Student: What is the target, and what is its binding site like?

Tutor: It is a ubiquinol-cytochrome c chaperone domain-containing protein from Alphaproteobacteria. The site is mostly helical, mixing aromatic and charged side chains. All structures here are modeled, so every effect on binding is a prediction.

Student: The target sequence is: MVLGLFRRRSREAGHKVYCEIVAQARQPAFYTDFLVPDTIDGRFDLIVVHAVLYFRRMRSEGPKIAEFTQEVFDLFFQDMDASLREMGVSDTRVPKKVKVMGEAFYGRADAYIPAIENADVNELAAALGRNLYPDNPEPVAQKRLALYTLAAAKKLADQPAGELTVGKLGWPAPEDFSNIQV

The starting minibinder, our first incumbent, is: SMTLPEVLVKRLRELAKRLEDPDADFMLEMIVHFAKLMGMSKKEFLEIAEKNGLLEKIDRKKIEKFFTKGQ

Co-folded model of the target and the binder:
Amino acid sequence: MVLGLFRRRSREAGHKVYCEIVAQARQPAFYTDFLVPDTIDGRFDLIVVHAVLYFRRMRSEGPKIAEFTQEVFDLFFQDMDASLREMGVSDTRVPKKVKVMGEAFYGRADAYIPAIENADVNELAAALGRNLYPDNPEPVAQKRLALYTLAAAKKLADQPAGELTVGKLGWPAPEDFSNIQV
Amino acid sequence: SMTLPEVLVKRLRELAKRLEDPDADFMLEMIVHFAKLMGMSKKEFLEIAEKNGLLEKIDRKKIEKFFTKGQ
């Protein structure tokens, strides 16, 4: 279900960008090698990491990109709603949960973006740790995930906007970061 | 295509027509969130909204509250 103001016109390119972000966030290595809990919360938090990387990258584009980027943003909220219903959350509970998830998304972006912009591995690892490893610290995995995230930021920065607006997102392979000495 | 300020103004004008909607506060929160995510400051957001006459209907204090959420 789509909220009234955030109702979007269907766009294949925006949907493809959304799907590529979600597909990367679901790579098994994040759960098996980086030890992110394979739970609803862990899956959400990995999607948020990748969405933040994408939206941060799109900040640097000129005026023609903002409308497209808004359309991608609206798709995340549509998917939060749909995913909750698919998992069996009742219709009466979904709106409150979408609001909580949206607020959590904002808080995570506020922590991740400054750390990424400063290339501060330790600050980023701490922020990722608080969100993706809330119960059991994984200091080595947290640093490896931070290095992956910084590499992803750089790789997106190196791509022309024309690729990013048609869903050609050049993510690093998480496996390349799972054994790094930290 | 629209700039980030133009996208913002369009969305705020749509919201201003629907302030009685039970989801109006959530709609405003999402507008603020997208602006934050795209790097707009609270000052810049409020200046754009004020310049376009949108603070006559949309509560400045709610905008300020949503900018501080998640900090």

What happens with the binder edits M2W, L4W and F34Y?

Tutor: This mutant is predicted to diminish binding sharply. Near the binder's N-terminus, Met2 and Leu4 touch target Glu67 and Ala66, while Phe34 in helix 2 lies against target Thr69, Gln70 and Phe73. The larger replacements may crowd the site, but no reliable pose emerges to check.

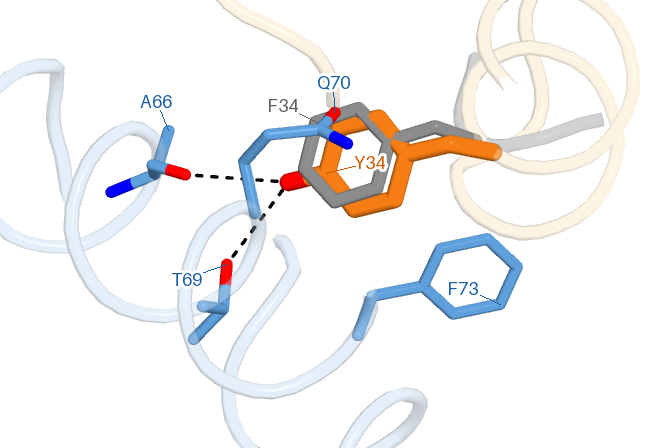
F34Y near target Thr69, Gln70 and Phe73, with the old side chain gray, the new orange and target residues blue. Dashes in these pictures mark polar contacts in a single prediction; the text goes by what most predictions agree on, which may be fewer bonds.

Student: What about M30L, F34I and L37I, all in helix 2?

Tutor: They are computed to be strongly unfavorable, with no dependable docking. Binder Met30 originally meets target Phe77 and Tyr106, and Leu37 nestles among target Phe55, Phe73 and Phe105. Isoleucine branches close to the backbone, so it may fit these aromatics poorly.

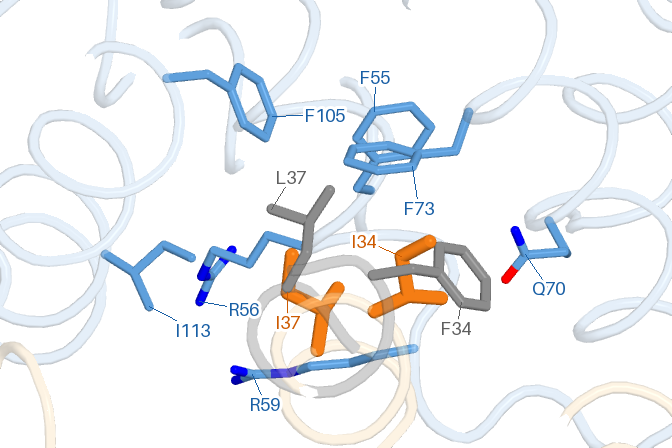
L37I and F34I with target Phe55, Gln70, Phe73 and Phe105.

Student: And R11T alone, in helix 1?

Tutor: It is predicted to diminish binding greatly. Binder Arg11 hydrogen-bonds to target Gln70 and forms a salt bridge with target Asp74. Threonine is uncharged and probably too short to substitute, and the pose becomes uncertain.

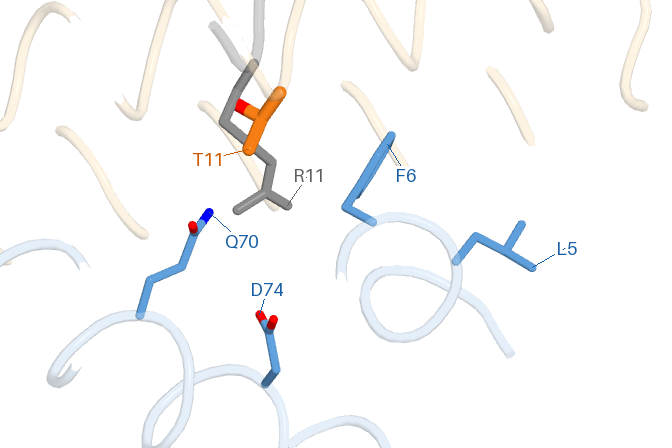
R11T with target Gln70 and Asp74.

Student: How do M2F, R11L and I31V fare?

Tutor: The combination is computed to be highly unfavorable and yields no trustworthy complex. Leucine cannot make Arg11's polar bonds, a plausible cause. However, binder Met2 changes too, as does helix 2's Ile31, which has no consistent target contact.

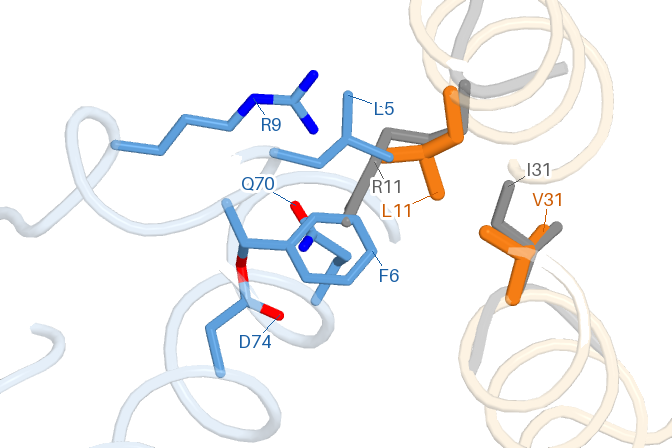
R11L and I31V with target Gln70 and Asp74.

Student: What of R11M, E29K and I31Y?

Tutor: This mutant is predicted to diminish binding severely. Binder Glu29, in helix 2, sits near the like-charged target Glu103, so lysine looks sensible there. But methionine lacks Arg11's charged tip, and without a credible pose the effects cannot be separated.

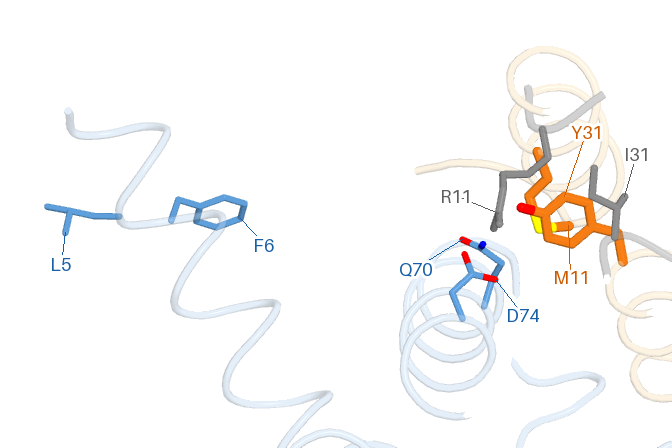
R11M and I31Y with target Gln70 and Asp74.

Student: Suppose we combine S1D, R11Q and M30K?

Tutor: That is computed to be unfavorable. Binder Gln11 keeps the hydrogen bond to target Gln70 but loses the Asp74 salt bridge, which binder Lys30 takes up while contacting target Phe73 and Phe77. At the N-terminus, Asp1 gives up serine's hydrogen bond to the target Lys64 backbone and only grazes the surface.

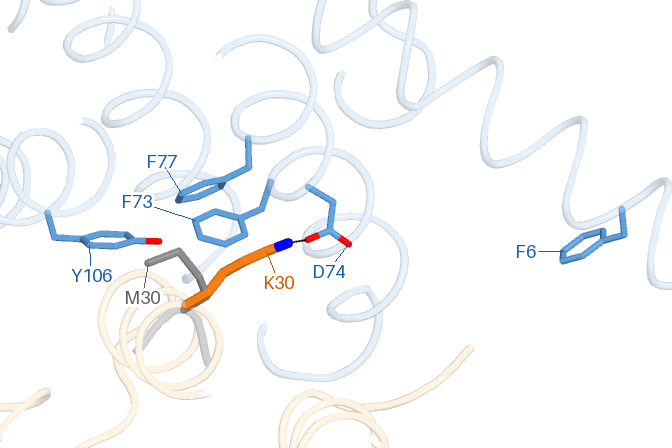
M30K with target Phe73, Asp74, Phe77 and Tyr106.

Student: And M30K by itself?

Tutor: It is predicted to boost binding, and this mutant becomes the incumbent. Binder Lys30 keeps methionine's contact with target Phe77 but not with Tyr106, which does not explain the gain. The previous setback probably came from S1D, R11Q or both.

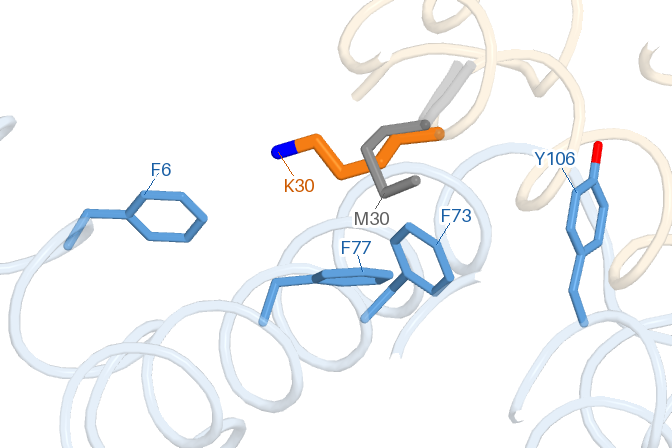
M30K with target Phe73, Phe77 and Tyr106.

Student: With Lys30 in place, what do V7Y, E29A and M38I do?

Tutor: Together they are computed to be very unfavorable, leaving the docking unresolved. Binder Val7, in helix 1, fits against target Ala66, Glu67 and Gln70, where tyrosine may be too bulky. Alanine cannot keep Glu29's salt bridge to target Lys99 in this incumbent, and isoleucine reshapes helix 2's Met38, which touches target Met58 and Thr69.

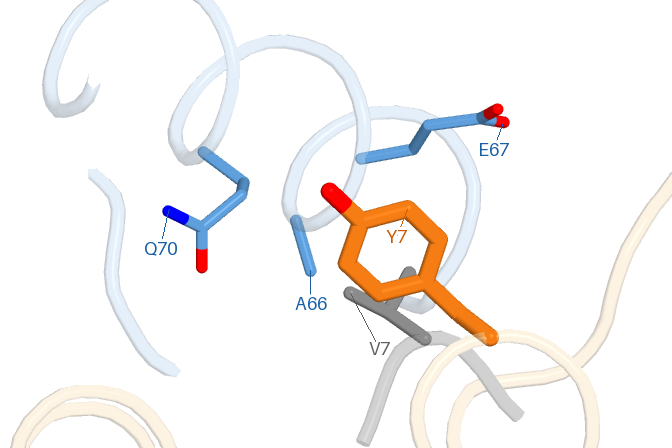
V7Y with target Ala66, Glu67 and Gln70.

Student: What does F34M do?

Tutor: This one edit is predicted to diminish binding drastically, and no convincing pose remains. Methionine is hydrophobic too, so the surface formed by target Thr69, Gln70 and Phe73 seems to need phenylalanine's particular flat, rigid shape.

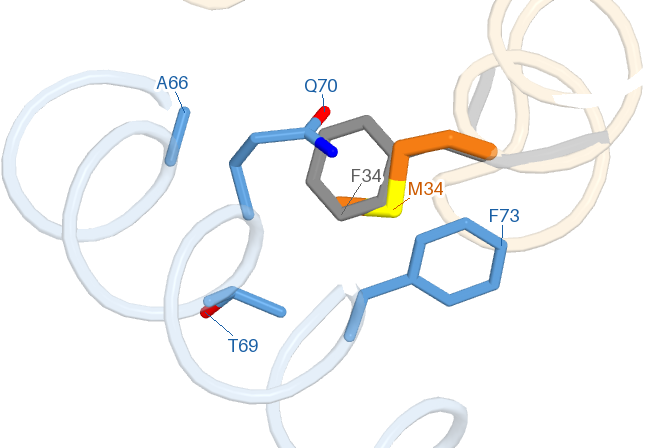
F34M with target Thr69, Gln70 and Phe73.

Student: And F26L, also in helix 2?

Tutor: It is computed to be unfavorable. Binder Phe26 spans target Phe77, Val98 and Lys99, whereas leucine reaches only Lys99. Binder Leu37 gains contact with target Phe105, apparently too little to offset the lost hydrophobic coverage.

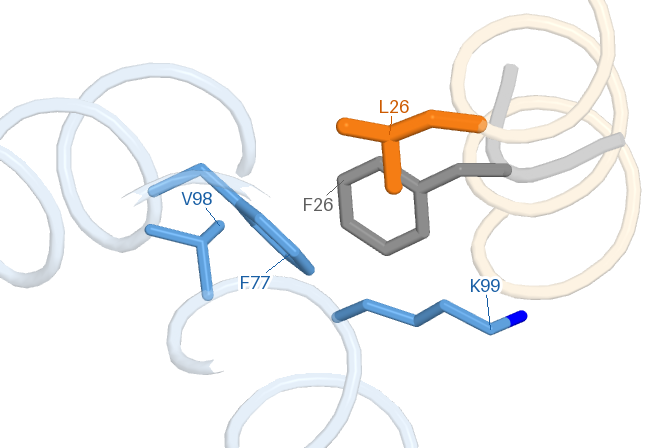
F26L with target Phe77, Val98 and Lys99.

Student: What about G70Y, in the binder's C-terminal loop?

Tutor: It is predicted to boost binding, giving a new incumbent. Glycine only brushes target Gly107 and Asp110, while tyrosine covers them along with Glu103 and Tyr106, probably burying more surface. Elsewhere, binder Lys30 gains target Phe73 and a salt bridge to Asp74, though binder Glu29, Lys36 and Lys69 lose some packing.

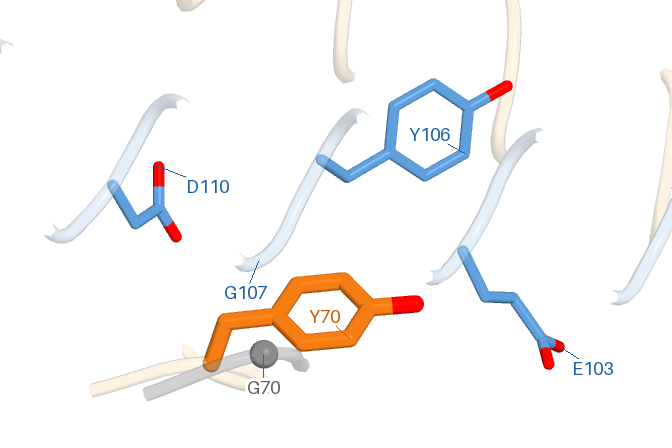
G70Y with target Glu103, Tyr106, Gly107 and Asp110.

Student: Building on that, how do V7M, E29I and F34R behave?

Tutor: They are computed to be deeply unfavorable, with no reliable placement. Arginine puts a charge where binder Phe34 meets target Phe73, a likely problem, although the edits at Val7 and at Glu29, beside target Tyr106, may contribute.

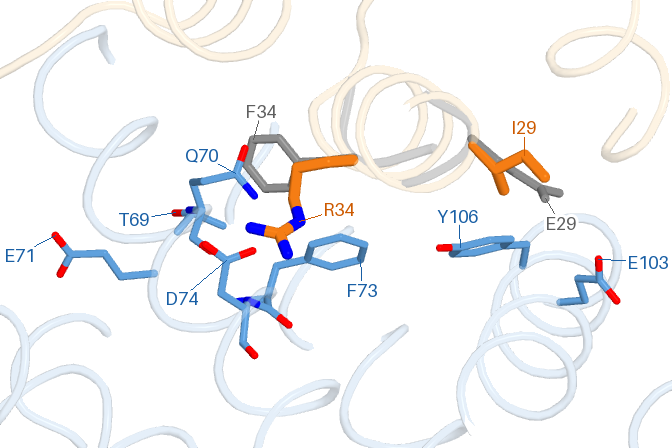
F34R and E29I, overlaid on the earlier design's pose, with target Gln70, Phe73, Glu103 and Tyr106.

Student: And E29W, F34M and Y70F?

Tutor: This mutant is predicted to diminish binding heavily, and its pose is indeterminate. F34M already has that effect alone on an earlier incumbent, so we learn little about adding bulk beside target Tyr106 or removing binder Tyr70's hydroxyl.

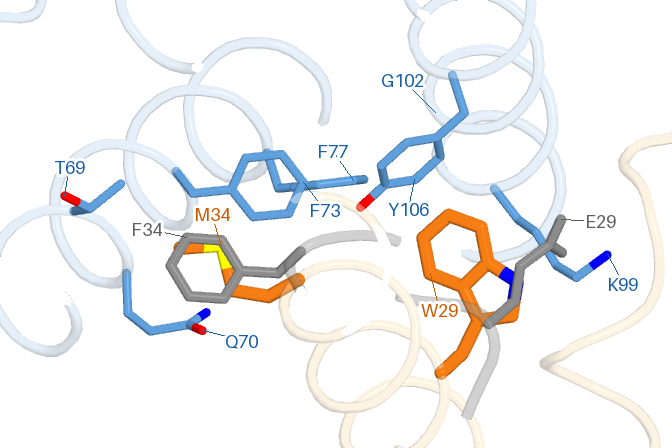
F34M and E29W with target Gln70, Phe73 and Tyr106.

Student: What comes of K36R, in helix 2?

Tutor: It is computed to be unfavorable. Arginine keeps lysine's salt bridge to target Asp110 and backbone hydrogen bond to target Arg59. However, binder Lys30 loses target Phe73 and Asp74, while binder His33 gains Phe73, so the cost may be indirect.

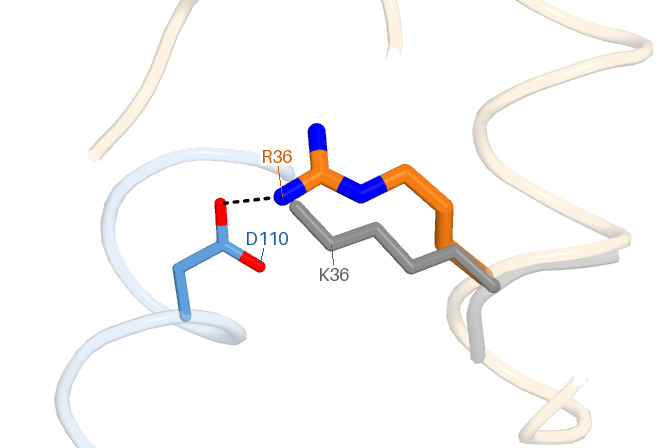
K36R with target Asp110.

Student: How about V7L, H33N and M38Q?

Tutor: The set is predicted to boost binding and becomes the incumbent. Binder Gln38 trades methionine's contacts with target Met58 and Thr69 for a hydrogen bond to the target Phe55 backbone. Asn33 stays against target Tyr106, and Leu7 retains only Gln70. The new bond may help, but binder Ser1 and Lys36 lose hydrogen bonds, and no edit is isolated.

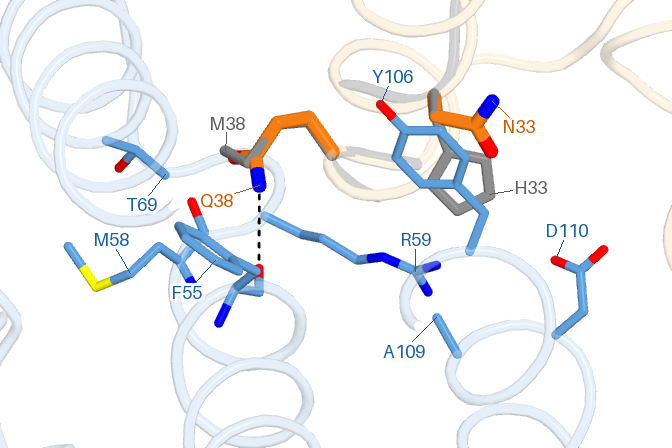
M38Q and H33N with target Phe55, Met58, Thr69 and Tyr106.

Student: From there, what do L7Y, E29N and L37F give?

Tutor: They are computed to be markedly unfavorable, with no believable complex. Phenylalanine may overfill binder Leu37's niche among target Phe55, Phe73 and Phe105. Tyrosine could also crowd target Gln70, and asparagine alters the contact with target Tyr106, so the cause stays open.

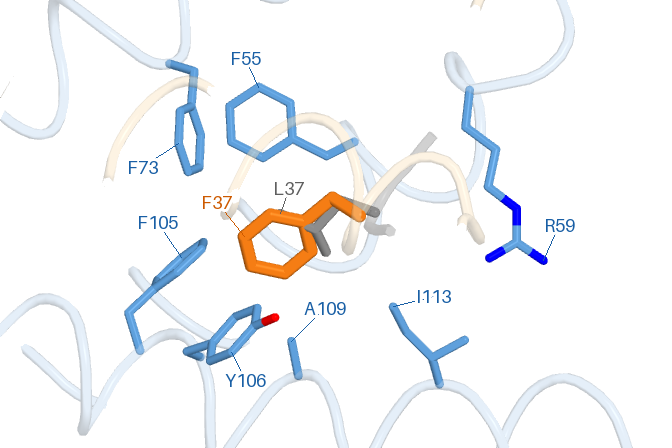
L37F with target Phe55, Phe73 and Phe105.

Student: Which design is best overall?

Tutor: The one carrying V7L, M30K, H33N, M38Q and G70Y, which has a confidently modeled interface and is predicted to bind far better than the start: SMTLPELLVKRLRELAKRLEDPDADFMLEKIVNFAKLQGMSKKEFLEIAEKNGLLEKIDRKKIEKFFTKYQ

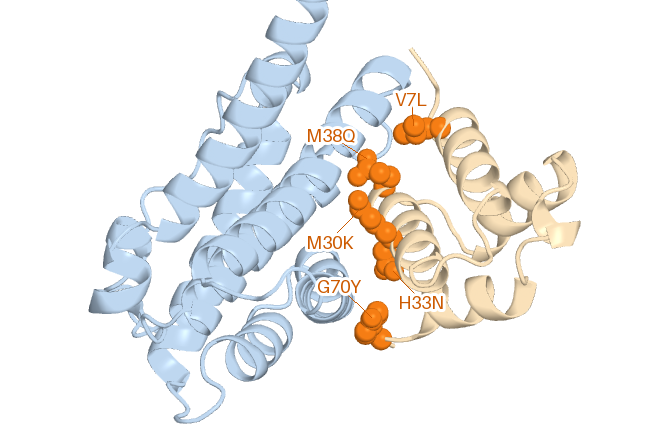
The final complex, with the target pale blue, the binder pale orange and side chains that differ from the start as orange spheres.

Student: So what does this target want from a binder?

Tutor: The predictions favor a hydrophobic center on helix 2: binder Phe34 against target Phe73, Phe26 across target Phe77 and Val98, and, on less direct evidence, Leu37 among the target's phenylalanines. Around it, they favor binder Arg11 bonding to target Gln70, Lys30 near target Asp74, Lys36 paired with target Asp110, and Tyr70 covering the patch around target Gly107. Binder Leu7, Asn33 and Gln38 are supported only as a group.

They argue against replacing binder Phe34 or Arg11, shrinking Phe26, or exchanging Lys36 for arginine. Tyrosine at binder position 7 and replacements for Glu29 or Leu37 appear only in unfavorable combinations, so they remain suspect but individually untested.